# Nanobody mutations at the surface of an EthD domain

The starting design was a 118-residue nanobody modelled against a bacterial EthD domain-containing protein. All structures and binding outcomes were computed, and none was measured. Residues are numbered sequentially along each chain, not by an antibody scheme.

Target sequence: MVKAIYLIRRKSDLSTEDFHRYWRDVHGAIAARIPGLRRYVQCHAVTANGDQSEYDGAAEAWFDDMEAVRRAVASPEYAAARADEARFIDLDRTTLIFTEEVPILA

Starting nanobody: QVQLVESGGGLVRPGGSLRLSCAASGSTSGLSVMGWYRQAPGKQRELVARINSGGGTKYADSVKGRFTISRDNAKNAVYLQMNSLKPEDTAVYYCNAALSPNGALSYWGQGTQVTVSS

Here is the predicted structure of the unmutated complex.
Amino acid sequence: MVKAIYLIRRKSDLSTEDFHRYWRDVHGAIAARIPGLRRYVQCHAVTANGDQSEYDGAAEAWFDDMEAVRRAVASPEYAAARADEARFIDLDRTTLIFTEEVPILA
Amino acid sequence: QVQLVESGGGLVRPGGSLRLSCAASGSTSGLSVMGWYRQAPGKQRELVARINSGGGTKYADSVKGRFTISRDNAKNAVYLQMNSLKPEDTAVYYCNAALSPNGALSYWGQGTQVTVSS
């Protein structure tokens, strides 16, 4: 099982409210169509008053293995999701890693 | 599978110009960042220029104003126009494509030599 962790920041001209609403209500349905996704979770950053996170959130996506990831990346559904990111994500300041989860406290 | 093939390198005099091309085969529509890196002998590979799928660009300070990156999404190609070349620009130039600016799931070309010499 491979987990992708995708850290994102909103576009500078977008309010935090509009960013989170668009990601949840519009982009989520688009990204959920990516083939091979076993689980998809949006982690919306929780910001307290005066607490300025570097990131506005993280997407978590689970695939069977890196071959499943490569098939997903090649899909038209993935292309559509990436094209939609230009609507709300600062594309120059994203961070993506592929991980293997090691449970410490189940 | 994605394969990247560079062309356009060569020998040029200081002040000259070259245009590098990178042709991508396979599906690149999910790859949000394409760019050029270079490596001179005895040095680490460094970013020269990159372009995201929305057309946003970033350049190394040493090439700003002299180099221009462009992308043709219909042809799955990226280009580097190199003007006012200096001996310090001598390096192997590599095309790169990745899912993100930090280089996740990246693909590299074989490299093309650029030599700037009198």
């Amino acid at each position: 099982m491979v987990k992708a962790i995708y850290l994102i920041r909103r576009k500078s001209d977008l309010s935090t409210e509009d960013f989170h609403r668009y990601w949840r209500d519009v982009h989520g349905a688009i990204a959920a169509r990516i083939p091979g996704l076993r689980r998809y979770v949006q982690c919306h950053a929780v910001t307290a008053n005066g607490d300025q996170s570097e990131y506005d959130g993280a997407a978590e996506a689970w695939f069977d293995d890196m071959e499943a990831v490569r098939r997903a990346v090649a899909s038209p559904e993935y292309a559509a999701a990436r094209a939609d990111e230009a609507r709300f994500i600062d594309l120059d300041r994203t961070t993506l890693i592929f991980t293997e989860e090691v449970p410490i406290l189940a | 599978q994605v394969q990247l093939v560079e062309s356009g390198g060569g020998l040029v005099r200081p002040g000259g110009s070259l245009r590098l091309s990178c042709a991508a085969s396979g599906s690149t529509s999910g790859l949000s960042v394409m760019g050029w890196y270079r490596q001179a002998p005895g040095k680490q590979r460094e970013l020269v220029a990159r372009i995201n799928s929305g057309g946003g660009t970033k350049y190394a300070d040493s090439v700003k104003g002299r180099f221009t990156i462009s992308r043709d999404n219909a042809k799955n190609a990226v280009y580097l126009q190199m003007n006012s070349l200096k001996p310090e620009d001598t390096a192997v130039y590599y095309c790169n494509a990745a899912l993100s600016p930090n280089g996740a799931l990246s693909y590299w070309g074989q490299g093309t030599q650029v030599t700037v010499s009198s």

The nanobody sat across helix, strand and loop residues of the target. In CDR1, Ser27 rested on target Ala74, while Ser32 and the Gly30 backbone hydrogen-bonded to target Arg82. In CDR2, Asn52 lay against target Leu91 and hydrogen-bonded to Asp92.

From CDR3, Leu99 packed among target Val73, Tyr78, Leu96 and Phe98, its backbone bonding to Arg82. Pro101 met target Asp92 and Thr94, and Asn102 touched target Thr95 and hydrogen-bonded to the Leu96 backbone. Ala104 and Leu105 rested on target Leu96 and Arg70, respectively.

Each round mutated the best design so far, called the template.

## Round 1

S29I, S53Q and L105F together were disfavored by the calculation. Phe105 reached beyond target Arg70 to Met66, Val69, Val73 and Phe98, Ile29 packed on target Ala79, and Gln53 hydrogen-bonded to target Arg82. However, the pose shifted, and the backbones of binder Gly30 and Leu99 lost their bonds to Arg82, which may have outweighed the added packing.

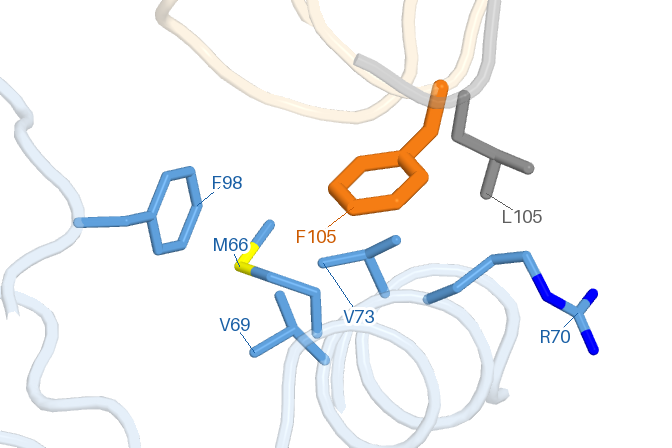
L105F near target Met66, Val69, Arg70, Val73 and Phe98, with the old binder laid onto the new pose (old side chain gray, new orange, target blue). The close-ups each come from a single predicted structure, whose polar contacts are dashed; the description keeps to bonds found in a majority of the models.

## Round 2

G30W with P101S was predicted to weaken binding. Trp30 lay against target Val73, Tyr78 and Ala79 but lacked the glycine's backbone bond to Arg82. Ser101 added hydrogen bonds to target Asp92 and Thr94, though these may not have repaid that loss or the removal of proline's rigidity.

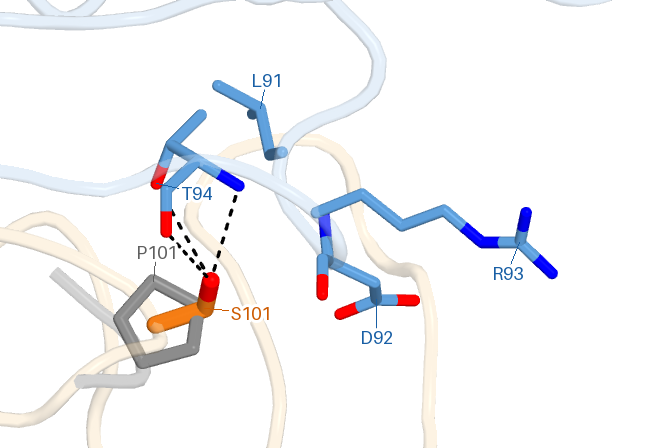
P101S beside target Leu91, Asp92, Arg93 and Thr94.

## Round 3

R50K, N52I and S100P made a far poorer predicted binder, with no reliable placement on the target. Isoleucine could not reproduce the hydrogen bond from binder Asn52 to target Asp92, and proline may have distorted CDR3, but neither effect was isolated.

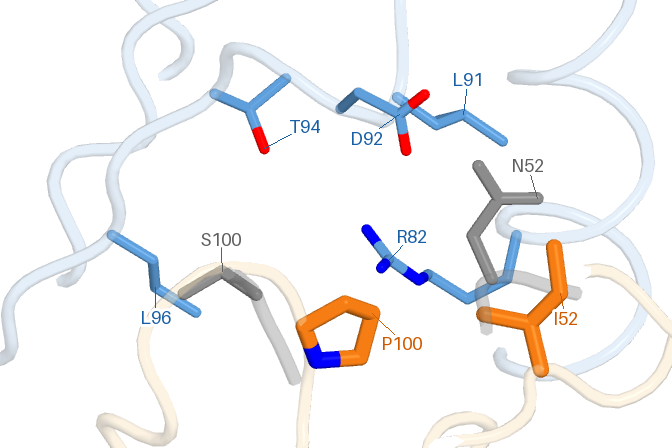
S100P and N52I with target Arg82, Leu91, Asp92, Thr94 and Leu96.

## Round 4

S29A with S32N left predicted binding about the same, and neither was kept. Ala29 stayed at the fringe of the interface. Asn32 traded the serine's hydrogen bond to target Arg82 for one to the target Leu91 backbone, suggesting that the original bond was replaceable.

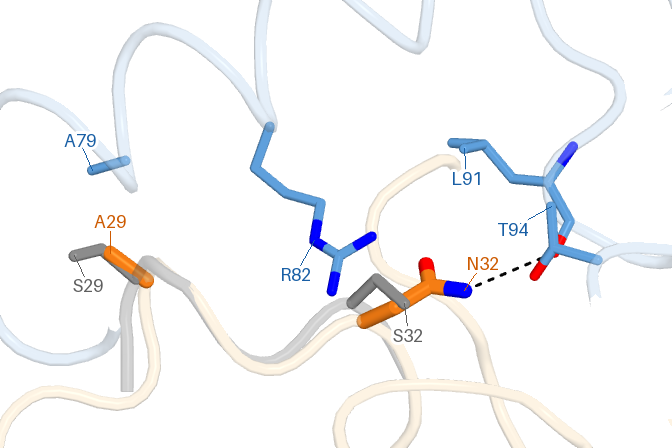
S32N and S29A near target Ala79, Arg82, Leu91 and Thr94.

## Round 5

S29A alone was neutral in the calculation and was not adopted. Alanine, like serine, only grazed target Ala79, so the hydroxyl appeared to contribute little.

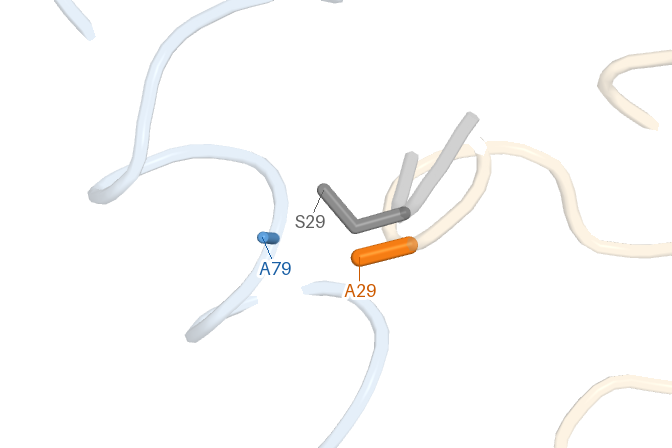
S29A beside target Ala79.

## Round 6

G30K made binding much less likely, by the model, and no convincing complex emerged. Binder Gly30 had approached target Arg82 through its backbone. A long, positively charged lysine there could plausibly crowd the helix and repel the arginine.

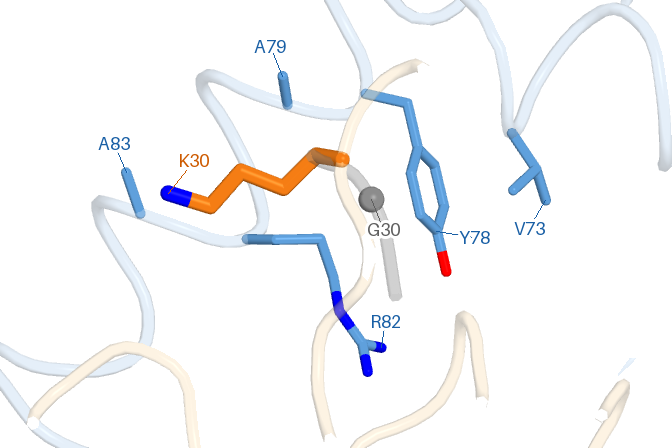
G30K, laid onto the earlier pose, near target Val73, Tyr78, Ala79 and Arg82.

## Round 7

S29I with N102L was strongly disfavored, leaving the pose unresolved. Leucine lacks the amide with which binder Asn102 could bond to the target Leu96 backbone. Ile29 had been accommodated in round 1, which cast more suspicion on N102L without establishing its role.

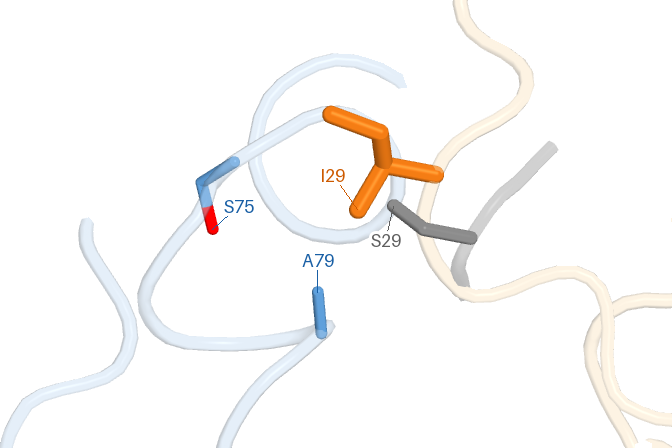
S29I, laid onto the earlier pose, beside target Ser75 and Ala79.

## Round 8

S100K and L105R were expected to hurt considerably, and the model found no dependable pose. Binder Ser100 had sat close to target Arg82, and Leu105 against target Arg70. Both mutations therefore put positive charge near an arginine, a possible source of repulsion.

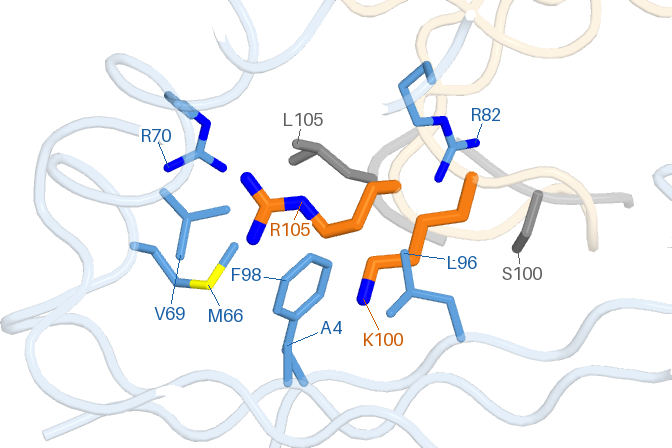
L105R and S100K, laid onto the earlier pose, with target Met66, Arg70, Arg82, Leu96 and Phe98.

## Round 9

L99W made little difference to predicted binding and was set aside. Tryptophan kept the backbone bond to target Arg82 but not the leucine's hydrophobic packing, and binder Ser32 lost its bond to Arg82. New contacts from binder Leu105 to target Phe98 and from Asn52 to target Asp92 may have compensated.

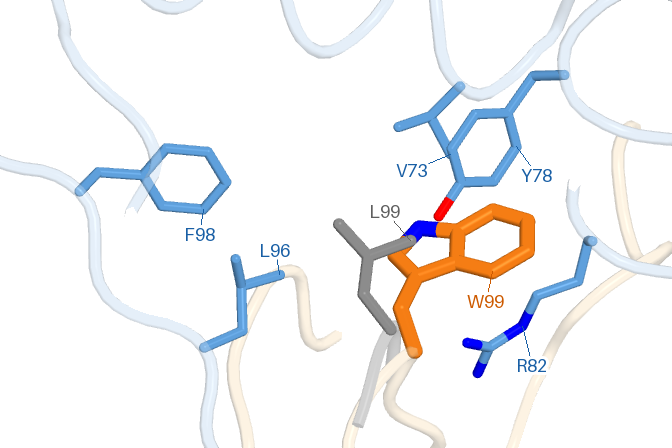
L99W among target Val73, Tyr78, Arg82, Leu96 and Phe98.

## Round 10

G30A, S32G and S53Q were together predicted to strengthen binding, and all three entered the template. Where Ser53 had only brushed target Leu91, the longer Gln53 packed on it and hydrogen-bonded to the target Arg82 backbone. Ala30 settled against target Tyr78 and Ala79.

Binder positions 30 and 32 both gave up their bonds to Arg82, and Leu105 left target Arg70. Glutamine's reach was a plausible source of the gain, although S53Q had also been part of the disfavored set in round 1.

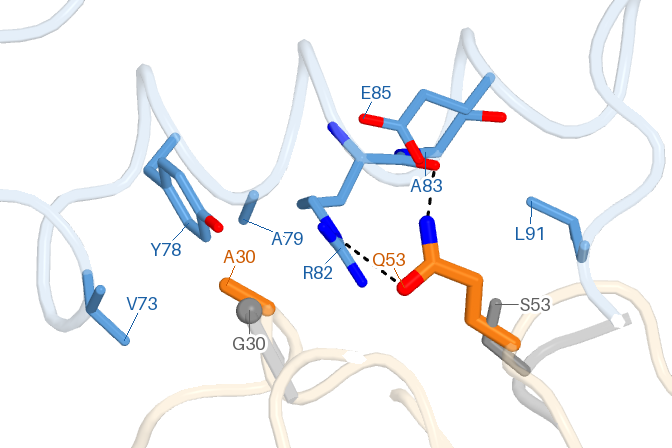
G30A and S53Q with target Tyr78, Ala79, Arg82, Glu85 and Leu91.

## Round 11

Y107F was neither favored nor disfavored, so the template stood. Neither aromatic residue made lasting contact with the target, consistent with the hydroxyl having no interface role.

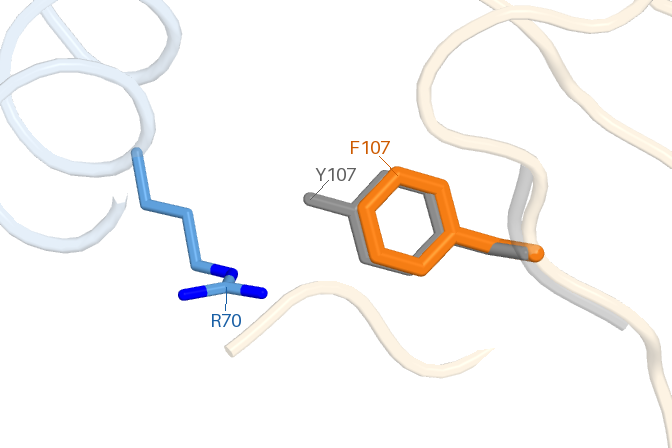
Y107F with target Arg70.

## Round 12

A30W, Q53S and L99F yielded a poorer predicted binder. Trp30 packed on target Val73 and Tyr78 and bonded to Arg82 through its backbone. Phe99 met target Tyr6, Tyr78 and Arg82 and kept Leu96, but lost Val73 and Phe98. Ser53 surrendered the glutamine's hydrogen bond and packing, which the larger rings apparently did not offset.

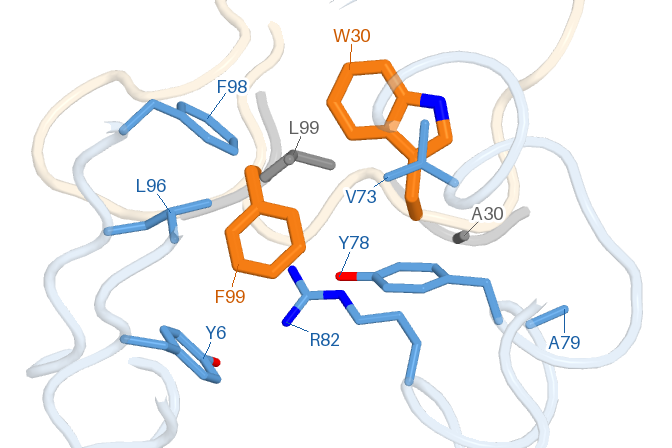
L99F and A30W with target Tyr6, Val73, Tyr78, Arg82, Leu96 and Phe98.

## Round 13

S29W, R50E and N102L were predicted to weaken binding sharply, and no credible pose remained. The binder's Asn102 bond to the target Leu96 backbone was again ruled out. Glu50 also brought negative charge near target Asp92, and Trp29 added bulk near target Ala79, so any of the three could have contributed.

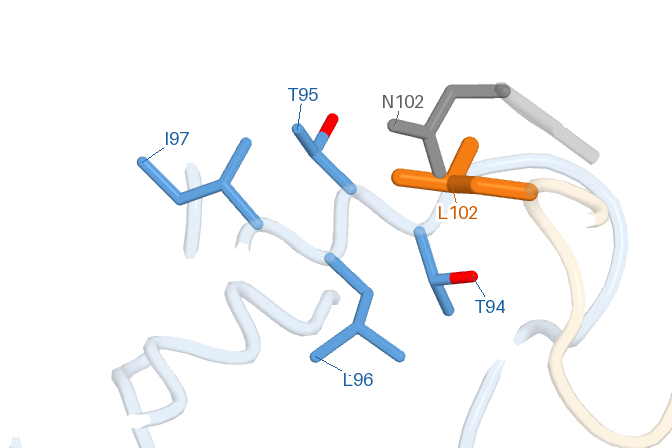
N102L beside target Thr94, Thr95, Leu96 and Ile97.

## Round 14

L31F was favored by the calculation and joined the template. Leu31 had made only glancing contact with target Val73, and Phe31 did the same with target Arg82. The contacts did not explain the gain, though the ring may have helped shape CDR1.

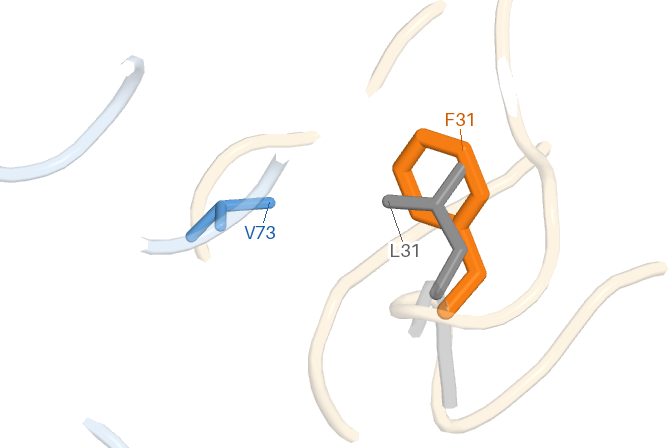
L31F near target Val73.

## Round 15

A30N, K58R and S100M were expected to hurt greatly, and the nanobody could not be placed with confidence. In the template, Ala30 now packed on target Val73 and Tyr78 and bonded through its backbone to Arg82. Binder Ser100 lay close to target Arg82, Thr94, Thr95 and Leu96, while Lys58 scarcely reached target Asp92. Larger residues at 30 or 100 may have disturbed the fit.

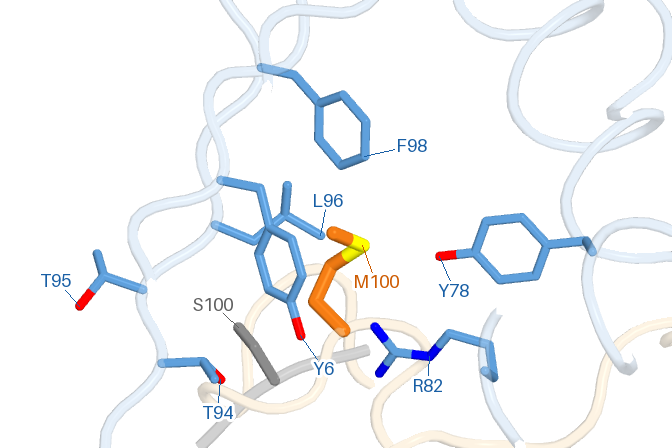
S100M, laid onto the earlier pose, near target Tyr78, Arg82, Thr94, Thr95 and Leu96.

## Round 16

S29A with A30G was more likely to bind, by the model, and became the template. Ala29 now packed on target Ala79. Gly30 shed the alanine's contacts with target Val73 and Tyr78 but kept the backbone bond to Arg82. Because S29A had been neutral earlier, the gain may have depended on glycine's flexibility or on the intervening mutations.

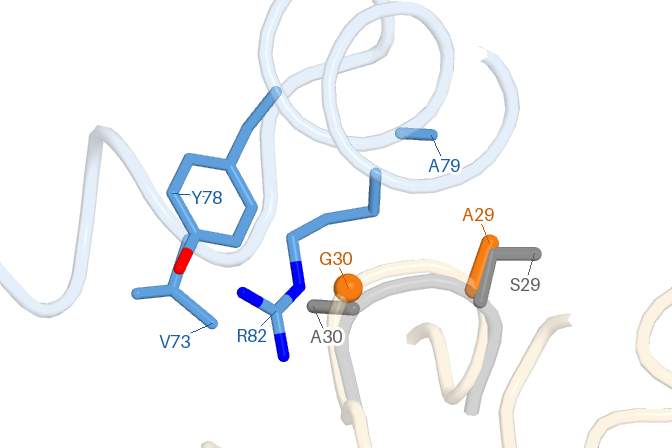
A30G and S29A with target Val73, Tyr78, Ala79 and Arg82.

## The final design

The round 16 design was the best overall and a far better predicted binder than the start. It carried S29A, L31F, S32G and S53Q, with Gly30 restored. In its confidently modelled interface, Gln53 hydrogen-bonded to target Glu85 and Ser100 to target Thr94.

Final nanobody: QVQLVESGGGLVRPGGSLRLSCAASGSTAGFGVMGWYRQAPGKQRELVARINQGGGTKYADSVKGRFTISRDNAKNAVYLQMNSLKPEDTAVYYCNAALSPNGALSYWGQGTQVTVSS

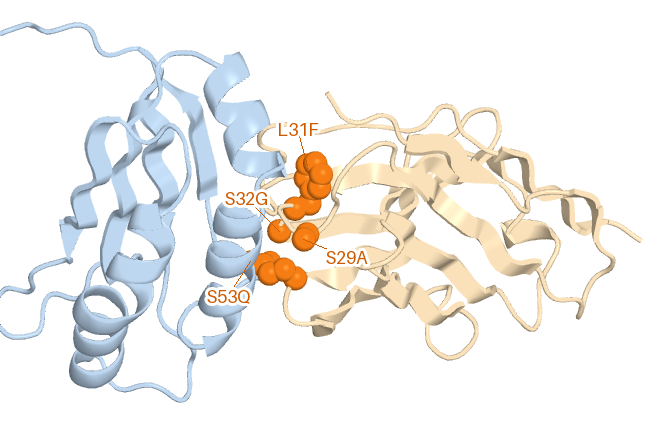
The final complex, with the target pale blue, the binder pale orange and side chains that differ from the start as orange spheres.

## What the target wants from a binder

The predictions favored close backbone approach to target Arg82 from binder positions 30 and 99. Small residues suited the surrounding CDR1, with alanine at 29 against target Ala79 and glycine at 30 and 32. Phenylalanine was favored at 31 for reasons that remained unclear.

In CDR2, the favored design used the amides of Asn52 and Gln53 to pack on target Leu91 and bond to Asp92 and Glu85. In CDR3, Leu99 fitted the hydrophobic patch of target Val73, Leu96 and Phe98, and aromatic replacements brought no predicted gain. Small, polar Ser100 and the amide of Asn102 bonded to target Thr94 and the Leu96 backbone, supported by compact Pro101 and Ala104.

The calculations argued most directly against lysine at binder position 30. Tryptophan at 30, leucine at 102, replacements of Ser100, and large residues at 29 or 105 were disfavored only in combinations, so those warnings are less certain. Extra packing from bulky side chains was not enough to improve predicted binding.